# Binder positions on a DUF6879 domain: what each mutation does

The surface this minibinder covers is a mixed one: a few strand residues, one stretch of helix, and several loops around them. It offers greasy side chains, both signs of charge, and exposed loop backbone. It belongs to the DUF6879 domain-containing protein from Pseudonocardiaceae, and the sequence used here may be one domain of that protein.

Target sequence: MGSVLSDEEFGALFDTVRHSARRLENRNRYEVPSERAREQLFLAGRLTEEHTRSDRVEWERTVHDAVARGVRFERVRVVPGQLMGYQRFLLYQARFNVEYGEDVRYLLRDRACDLDLPDHDFWVFDSTTLLLMPFSADDRLLGCEVVTDPELVTRHEQWIDLAMTHATPYRAYLAEDPARESPPVGAV

Starting binder, 66 residues: MKKKYGKYFDEEMVSVLFKNFVERVKKEHGGKISDEELMKLAKEYFKEHFDVNLDDFPKEILKKLL

Computed backbone of the complex, before any changes:
Amino acid sequence: MGSVLSDEEFGALFDTVRHSARRLENRNRYEVPSERAREQLFLAGRLTEEHTRSDRVEWERTVHDAVARGVRFERVRVVPGQLMGYQRFLLYQARFNVEYGEDVRYLLRDRACDLDLPDHDFWVFDSTTLLLMPFSADDRLLGCEVVTDPELVTRHEQWIDLAMTHATPYRAYLAEDPARESPPVGAV
Amino acid sequence: MKKKYGKYFDEEMVSVLFKNFVERVKKEHGGKISDEELMKLAKEYFKEHFDVNLDDFPKEILKKLL
């Protein structure tokens, strides 16, 4: 039984990053227990901006502080052509990610496949540190592996460069269909 | 055209992750763990975390990394 990165160790990566933090998100769903109540409120049409901000204060502070140090935060989300309720919930929240300084972009899954992008989740920090994020079949994070092997880090950075080049920035993506950030009609 | 292990990984990625696992577990045991027990722990870990069956991975590579 290898160890999993603790919450403190995970947070330390973001506290010490100096230049860039770059994420590829590949899953259609992430089971995050602390988000479940907000997701249910969103699907019911009752989630507010105030509730969303109040639940995310620590992440927003982390991003704000890193951006103040000059760090570029980049996030590409690989999504299906038609968003499901969970992905619409994530898009609703992405407004706040962008407000606090993240460059969030959207890439169609078929396009990601055509580009031969990997289908695992990861962060790359400062072009030197790769964080692999394995998930169970039930969409739960199993733990994280830190990798500093230069060839693997370079390969993942090349993948995220490619993803960023082909992904639609948040505001353009939302402008294509503003209803994307609202719950699906008839959601329970 | 590289062979994949589990859903996500090629030979190089598994090798790097395995080397890191070996180093971490040896440090945790003060260097007092047999190769056999280390391999048992690695098989459990790689299956659980990466859906990789190390029995399908080249044994000569694993031996070199132990």

On the target, the strands contribute Leu132, Glu145, Val146 and Val147, and the helical part contributes Glu151, Leu152, Arg155 and His156. The loops include Asp119, His120, Pro134 to Ala137, Leu142 to Cys144, and Asp149. Against these, the binder sets a loop near its N-terminus (Tyr8, Asp10), its first helix (Glu12 to Arg24), and a second helix (Tyr45 to Phe50) that runs into another loop.

Each candidate below carries one mutation on the template, which is the best design so far. All structures are computed models, and every outcome is a predicted change in binding that nobody has measured.

## 1. Candidate 1: E48L

Under E48L, the predicted affinity of this binder moves downward. The template stays as it is. Position 48 is on the binder's second helix, at the edge of the interface, where Glu48 only grazes the target's Leu142. Leu48 does the same. The mutation swaps a negative charge for a greasy side chain, yet the modelled contact is unchanged, so the contacts do not explain the drop.

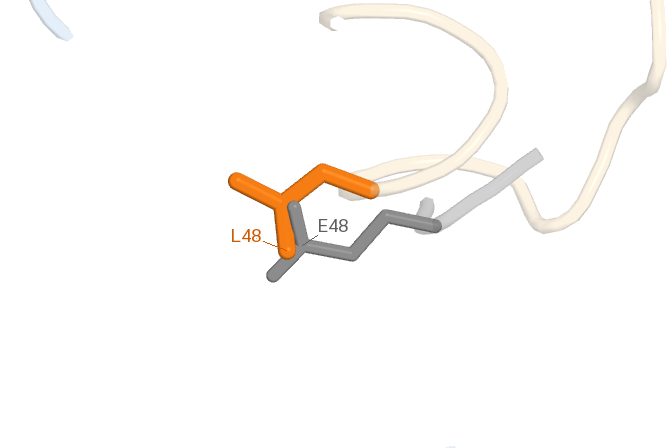
Close-up of E48L, with the old side chain in gray and the new one in orange; target residues would be blue, but none is close enough to be drawn. These views use one predicted model apiece and draw its polar contacts as dashes; the text counts only contacts that most of the models share.

## 2. Candidate 2: R24N

For the R24N variant, predicted affinity for the target falls far below the template's, and the mutation is not kept. Arg24 sits on the binder's first helix and forms a salt bridge with the target's Glu145. With Asn24, the model no longer places the binder reliably, so its new contacts cannot be read. A likely reason for the loss is charge: asparagine is neutral and cannot replace arginine's ionic partnership with Glu145.

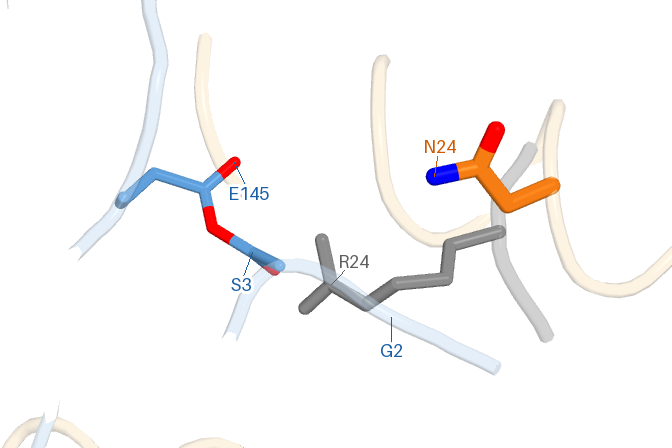
Close-up of R24N, with the target's Gly2, Ser3 and Glu145.

## 3. Candidate 3: H49R

Once H49R is made, the binder is predicted to grip the target more tightly than the template does, and Arg49 is carried forward. Position 49 is on the second helix, facing the target's loops. His49 rests against Leu142. Arg49 instead lies against Pro134 and Gly143, and its side chain hydrogen-bonds to the backbone of Leu142. Elsewhere, the binder's Met13 loses its contact with Leu132. The gain probably reflects arginine's greater length, which lets it cover more of the loop while still offering a polar group to the backbone.

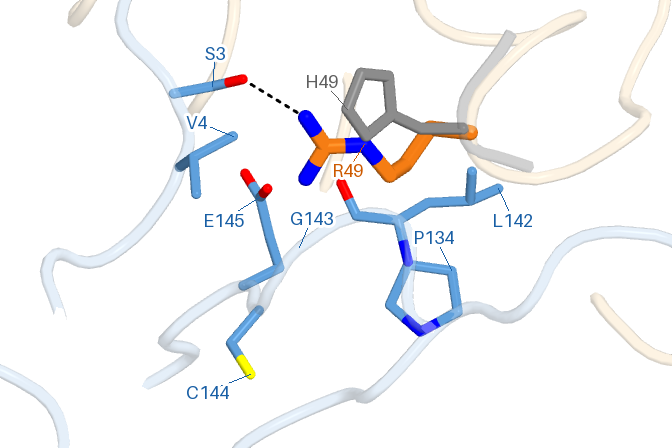
Close-up of H49R, with the target's Ser3, Val4, Pro134, Leu142, Gly143, Cys144 and Glu145.

## 4. Candidate 4: V16A

Under V16A, the predicted affinity of this binder moves downward, and Val16 stays in the template. Val16 lies on the first helix, against the target's Asp149 and Leu152. Ala16 keeps Leu152 but loses Asp149. Nearby, the binder's Glu12 also moves out of contact with Leu152 and away from Asp149, and Phe21 loses Met1 of the target. The simplest inference is size: alanine has less surface to bury here.

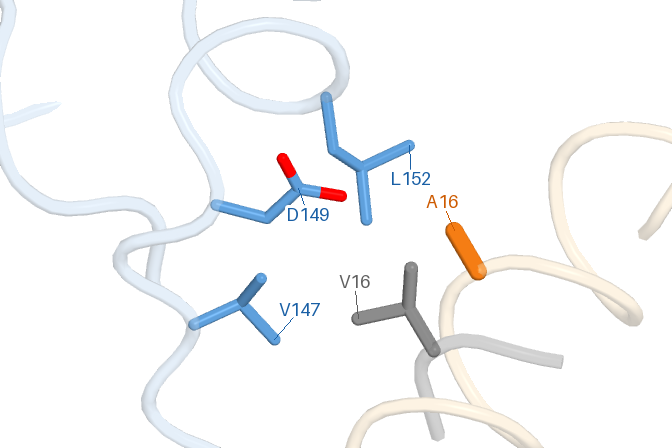
Close-up of V16A, with the target's Val147, Asp149 and Leu152.

## 5. Candidate 5: D51Q

For the D51Q variant, predicted affinity for the target rises above the template's, and Gln51 is carried forward with Arg49. Position 51 is in the loop just after the second helix. Asp51 has no lasting contact with the target. Gln51 reaches it, with a side-chain hydrogen bond to the backbone of Phe135 and a contact against Leu142. Two contacts with the target's Met1, from the binder's Phe21 and Leu41, disappear. Glutamine is longer than aspartate and uncharged, which plausibly suits a site made of loop backbone and a greasy neighbor.

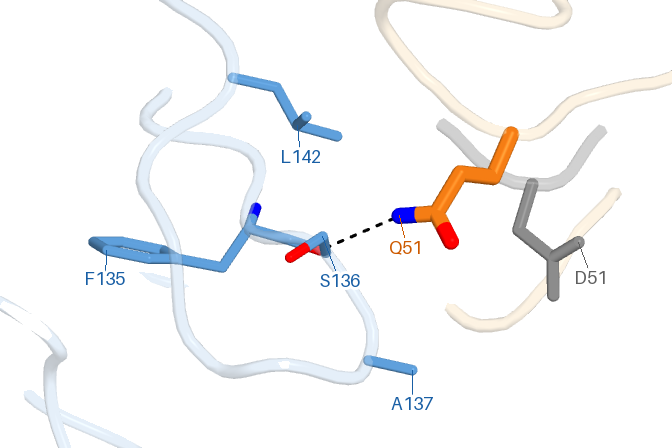
Close-up of D51Q, with the target's Phe135, Ser136, Ala137 and Leu142.

## 6. Candidate 6: F9Y

Once F9Y is made, the binder is predicted to grip the target more tightly than the template does. Tyr9 joins Arg49 and Gln51 in the template. Position 9 is in the N-terminal loop, where Phe9 makes only marginal contact with the target's His120 and Leu132. Tyr9 is no closer, just brushing Pro134, and Gln51 gives up its contact with Leu142. The mutation adds a hydroxyl to an aromatic ring, but nothing in the modelled contacts accounts for the improvement.

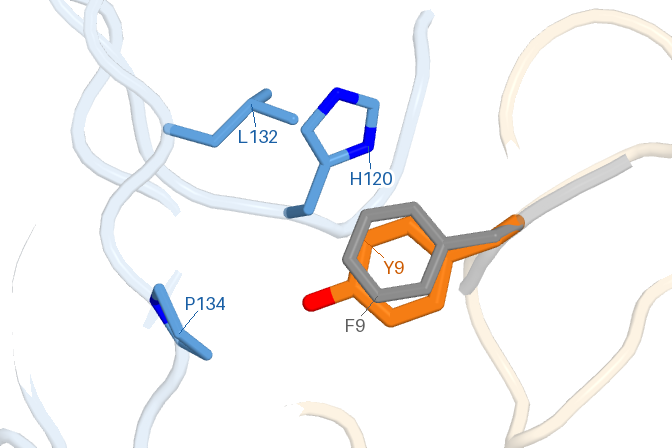
Close-up of F9Y, with the target's His120, Leu132 and Pro134.

## 7. Candidate 7: Y8L

Under Y8L, the predicted affinity of this binder does not move appreciably, and the template keeps Tyr8. This loop residue lies against the target's Asp119 and His120; the hydrogen bond to Arg27 seen in the starting model is already absent from the template. Leu8 covers the same two residues. Around it, contacts are traded: Tyr9 gains His120, Arg24 gains Ser3 and Arg49 gains Val4, while Arg49 loses Gly143 and Gln51 loses its hydrogen bond to Phe135. Leucine's bulk seems enough to replace the ring's contact here.

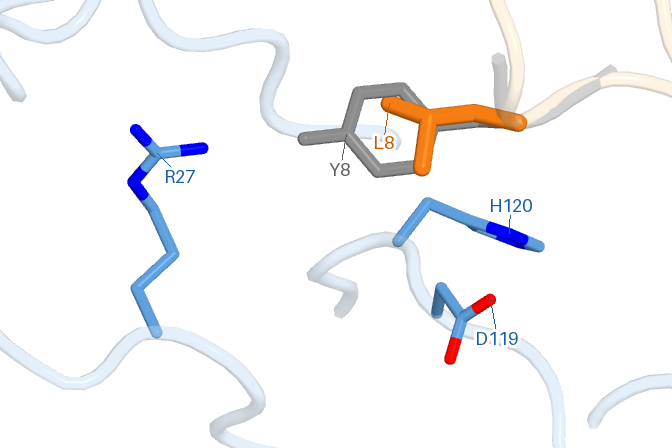
Close-up of Y8L, with the target's Arg27, Asp119 and His120.

## 8. Candidate 8: V16G

For the V16G variant, predicted affinity for the target falls below the template's, so Val16 remains. Where Val16 sits firmly against Asp149 and Leu152, Gly16 makes only slight contact with either. Its neighbors on the first helix retreat too: Glu12 and Met13 both lose Leu152, and Glu12 is no longer near Asp149. New contacts from Tyr9 to His120 and from Tyr45 to Glu145 do not make up the difference. As with alanine at this position, the likely cause is lost side-chain bulk.

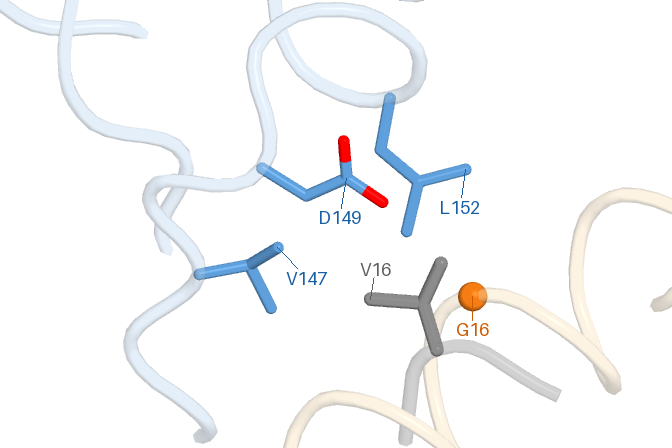
Close-up of V16G, with the target's Val147, Asp149 and Leu152.

## 9. Candidate 9: E48D

Once E48D is made, the binder is predicted to grip the target about as tightly as the template does. Glu48 is retained. Both acids only skim Leu142, and no other contact changes. Aspartate is shorter than glutamate but has the same charge. Set beside the decline predicted for leucine at this position, this hints that an acid is preferred here, though the contacts do not show why.

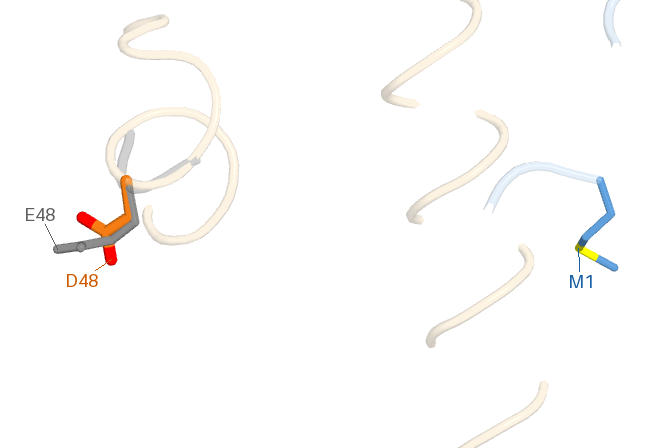
Close-up of E48D, with the target's Met1.

## 10. Candidate 10: Y45Q

Under Y45Q, the predicted affinity of this binder moves sharply downward, and Tyr45 stays. On the second helix, Tyr45 lies against the target's Val4 and hydrogen-bonds to Glu145. Gln45 has no lasting contact, and the whole binder shifts in the model. Glu12 loses Leu152, and Gln51 loses its hydrogen bond to Phe135. Some contacts appear, including Phe21 against Glu145 and an Arg49 hydrogen bond to the backbone of Cys144, but they do not compensate. Glutamine is polar yet lacks tyrosine's broad aromatic ring, a plausible reason for the loss.

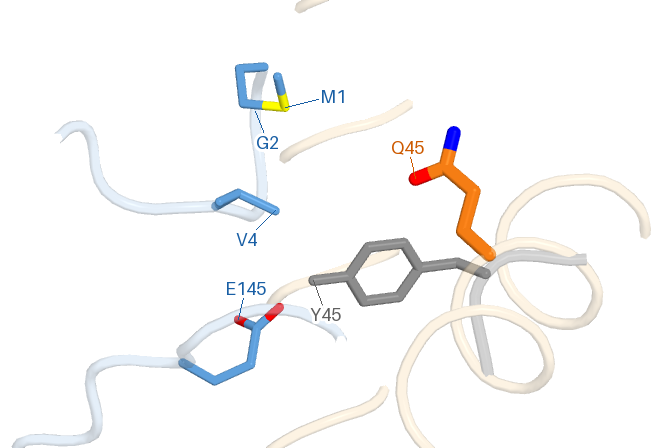
Close-up of Y45Q, with the target's Met1, Gly2, Val4 and Glu145.

## 11. Candidate 11: E44G

For the E44G variant, predicted affinity for the target stays level with the template's, and Glu44 is kept. Position 44 is on the second helix, but neither Glu44 nor Gly44 has a lasting contact with the target. Removing a charged side chain that touches nothing there would be expected to matter little.

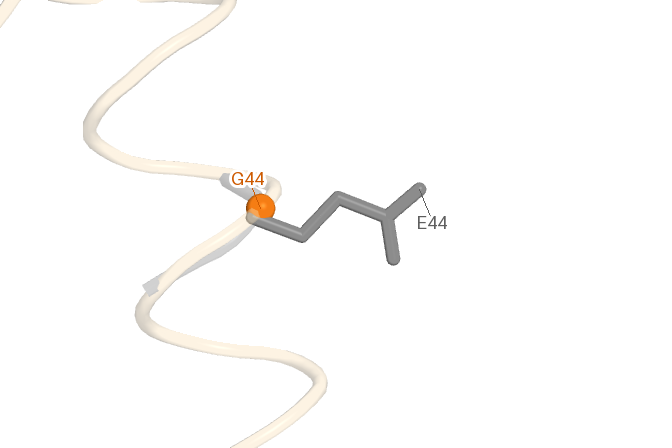
Close-up of E44G, where no target residue is close enough to be drawn.

## 12. Candidate 12: R49A

Once R49A is made, the binder is predicted to grip the target far more loosely than the template does. Arg49 therefore stays. It covers Pro134, Leu142 and Gly143 and hydrogen-bonds to the backbone of Leu142. Ala49 only grazes Pro134 and Leu142. Alanine has neither the length nor the polar group to replace those contacts, which likely explains the fall.

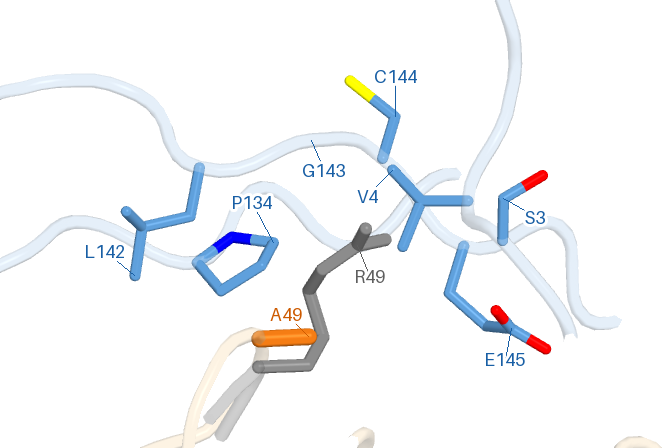
Close-up of R49A, with the target's Ser3, Val4, Pro134, Leu142, Gly143, Cys144 and Glu145.

## 13. Candidate 13: E12D

Under E12D, the predicted affinity of this binder does not move appreciably, and Glu12 remains. On the first helix, Glu12 lies against Leu152 and forms a salt bridge with Arg155, but it also sits near two target acids, Asp149 and Glu151. The shorter Asp12 has only faint contact with Leu152 and Arg155. Perhaps losing the favorable pairing is offset by relief from the like charges.

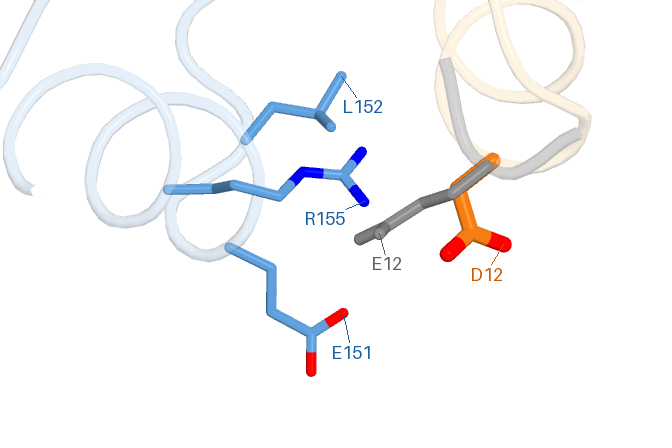
Close-up of E12D, with the target's Glu151, Leu152 and Arg155.

## 14. Candidate 14: L17R

For the L17R variant, predicted affinity for the target falls far below the template's, and Leu17 is kept. Leu17 is on the first helix, nestled against Leu132 and Glu145. With Arg17, the model gives no dependable placement of the binder, so no new contacts can be read. A long, charged side chain is probably a poor substitute beside Leu132, even with the acidic Glu145 nearby.

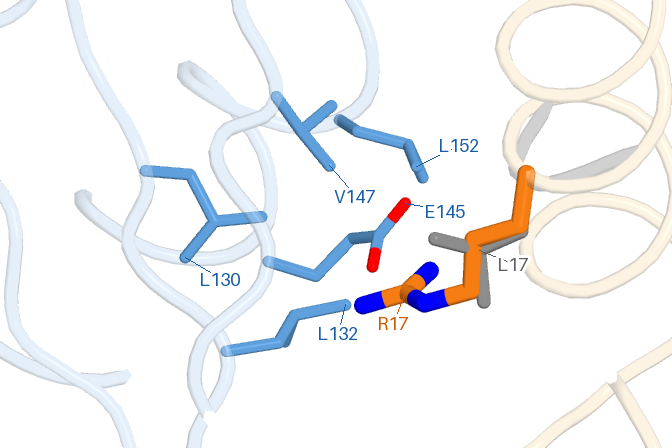
Close-up of L17R, with the variant laid onto the earlier design's pose, showing the target's Leu130, Leu132, Glu145, Val147 and Leu152.

## 15. Candidate 15: Q51E

Once Q51E is made, the binder is predicted to grip the target more loosely than the template does, so Gln51 stays. Gln51 hydrogen-bonds to the backbone of Phe135. Glu51 is nearly the same size but only skims Phe135, Ser136 and Ala137, while Arg49 gains contact with Val4. The main difference is the negative charge, which seems less suited to this loop than a neutral amide.

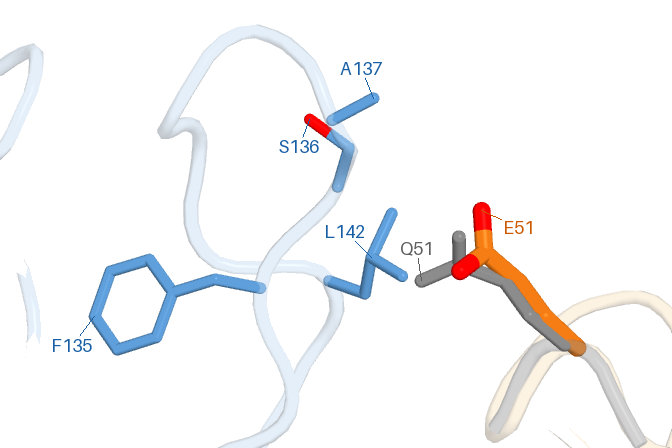
Close-up of Q51E, with the target's Phe135, Ser136, Ala137 and Leu142.

## The best design

The best design is the template that stands after candidate 6, combining H49R, D51Q and F9Y. It is predicted to bind far better than the starting binder, and its modelled interface is confident. Whether it binds in reality is unknown.

Best design: MKKKYGKYYDEEMVSVLFKNFVERVKKEHGGKISDEELMKLAKEYFKERFQVNLDDFPKEILKKLL

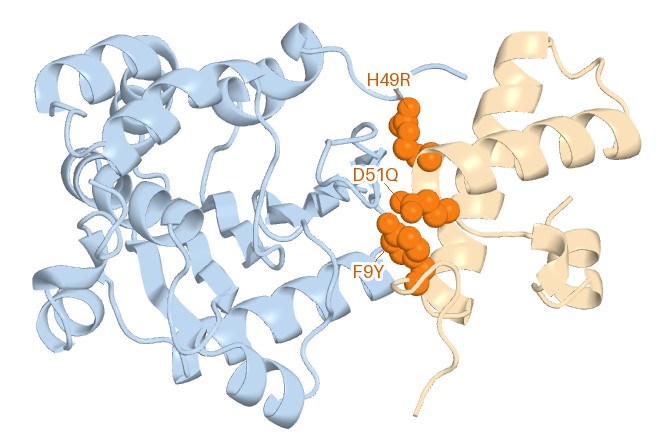
The whole final complex, with the target in pale blue, the binder in pale orange, and the side chains that differ from the start as orange spheres.

## What this target wants from a binder

The predictions favor a first helix that presents a greasy face with a positive charge beside it. Position 17 wants leucine against Leu132, not arginine. Position 16 wants the bulk of valine against Asp149 and Leu152, since alanine and glycine both cost affinity in the models. Position 24 wants arginine to pair with Glu145; neutral asparagine does badly.

On the second helix, the predictions favor tyrosine at 45, near Val4 and Glu145, over glutamine. Position 49 wants a long side chain that can both cover the Pro134 to Gly143 loop and hydrogen-bond to its backbone: arginine is predicted to beat histidine, and alanine is much worse than arginine. Just beyond the helix, position 51 favors neutral glutamine over either acid tried.

Other positions are more tolerant or less clear. Leucine serves about as well as tyrosine at 8, aspartate about as well as glutamate at 12, and glycine about as well as glutamate at 44. Position 48 appears to prefer an acid, and position 9 tyrosine over phenylalanine, but the contacts explain neither. Asp10, Met13 and Phe50 also touch the target in the final model, but no mutation tests them, so their importance remains open.

The things to avoid, on these predictions, are trimming the side chains at 16 and 49, placing a charge at 17, and removing the charge at 24.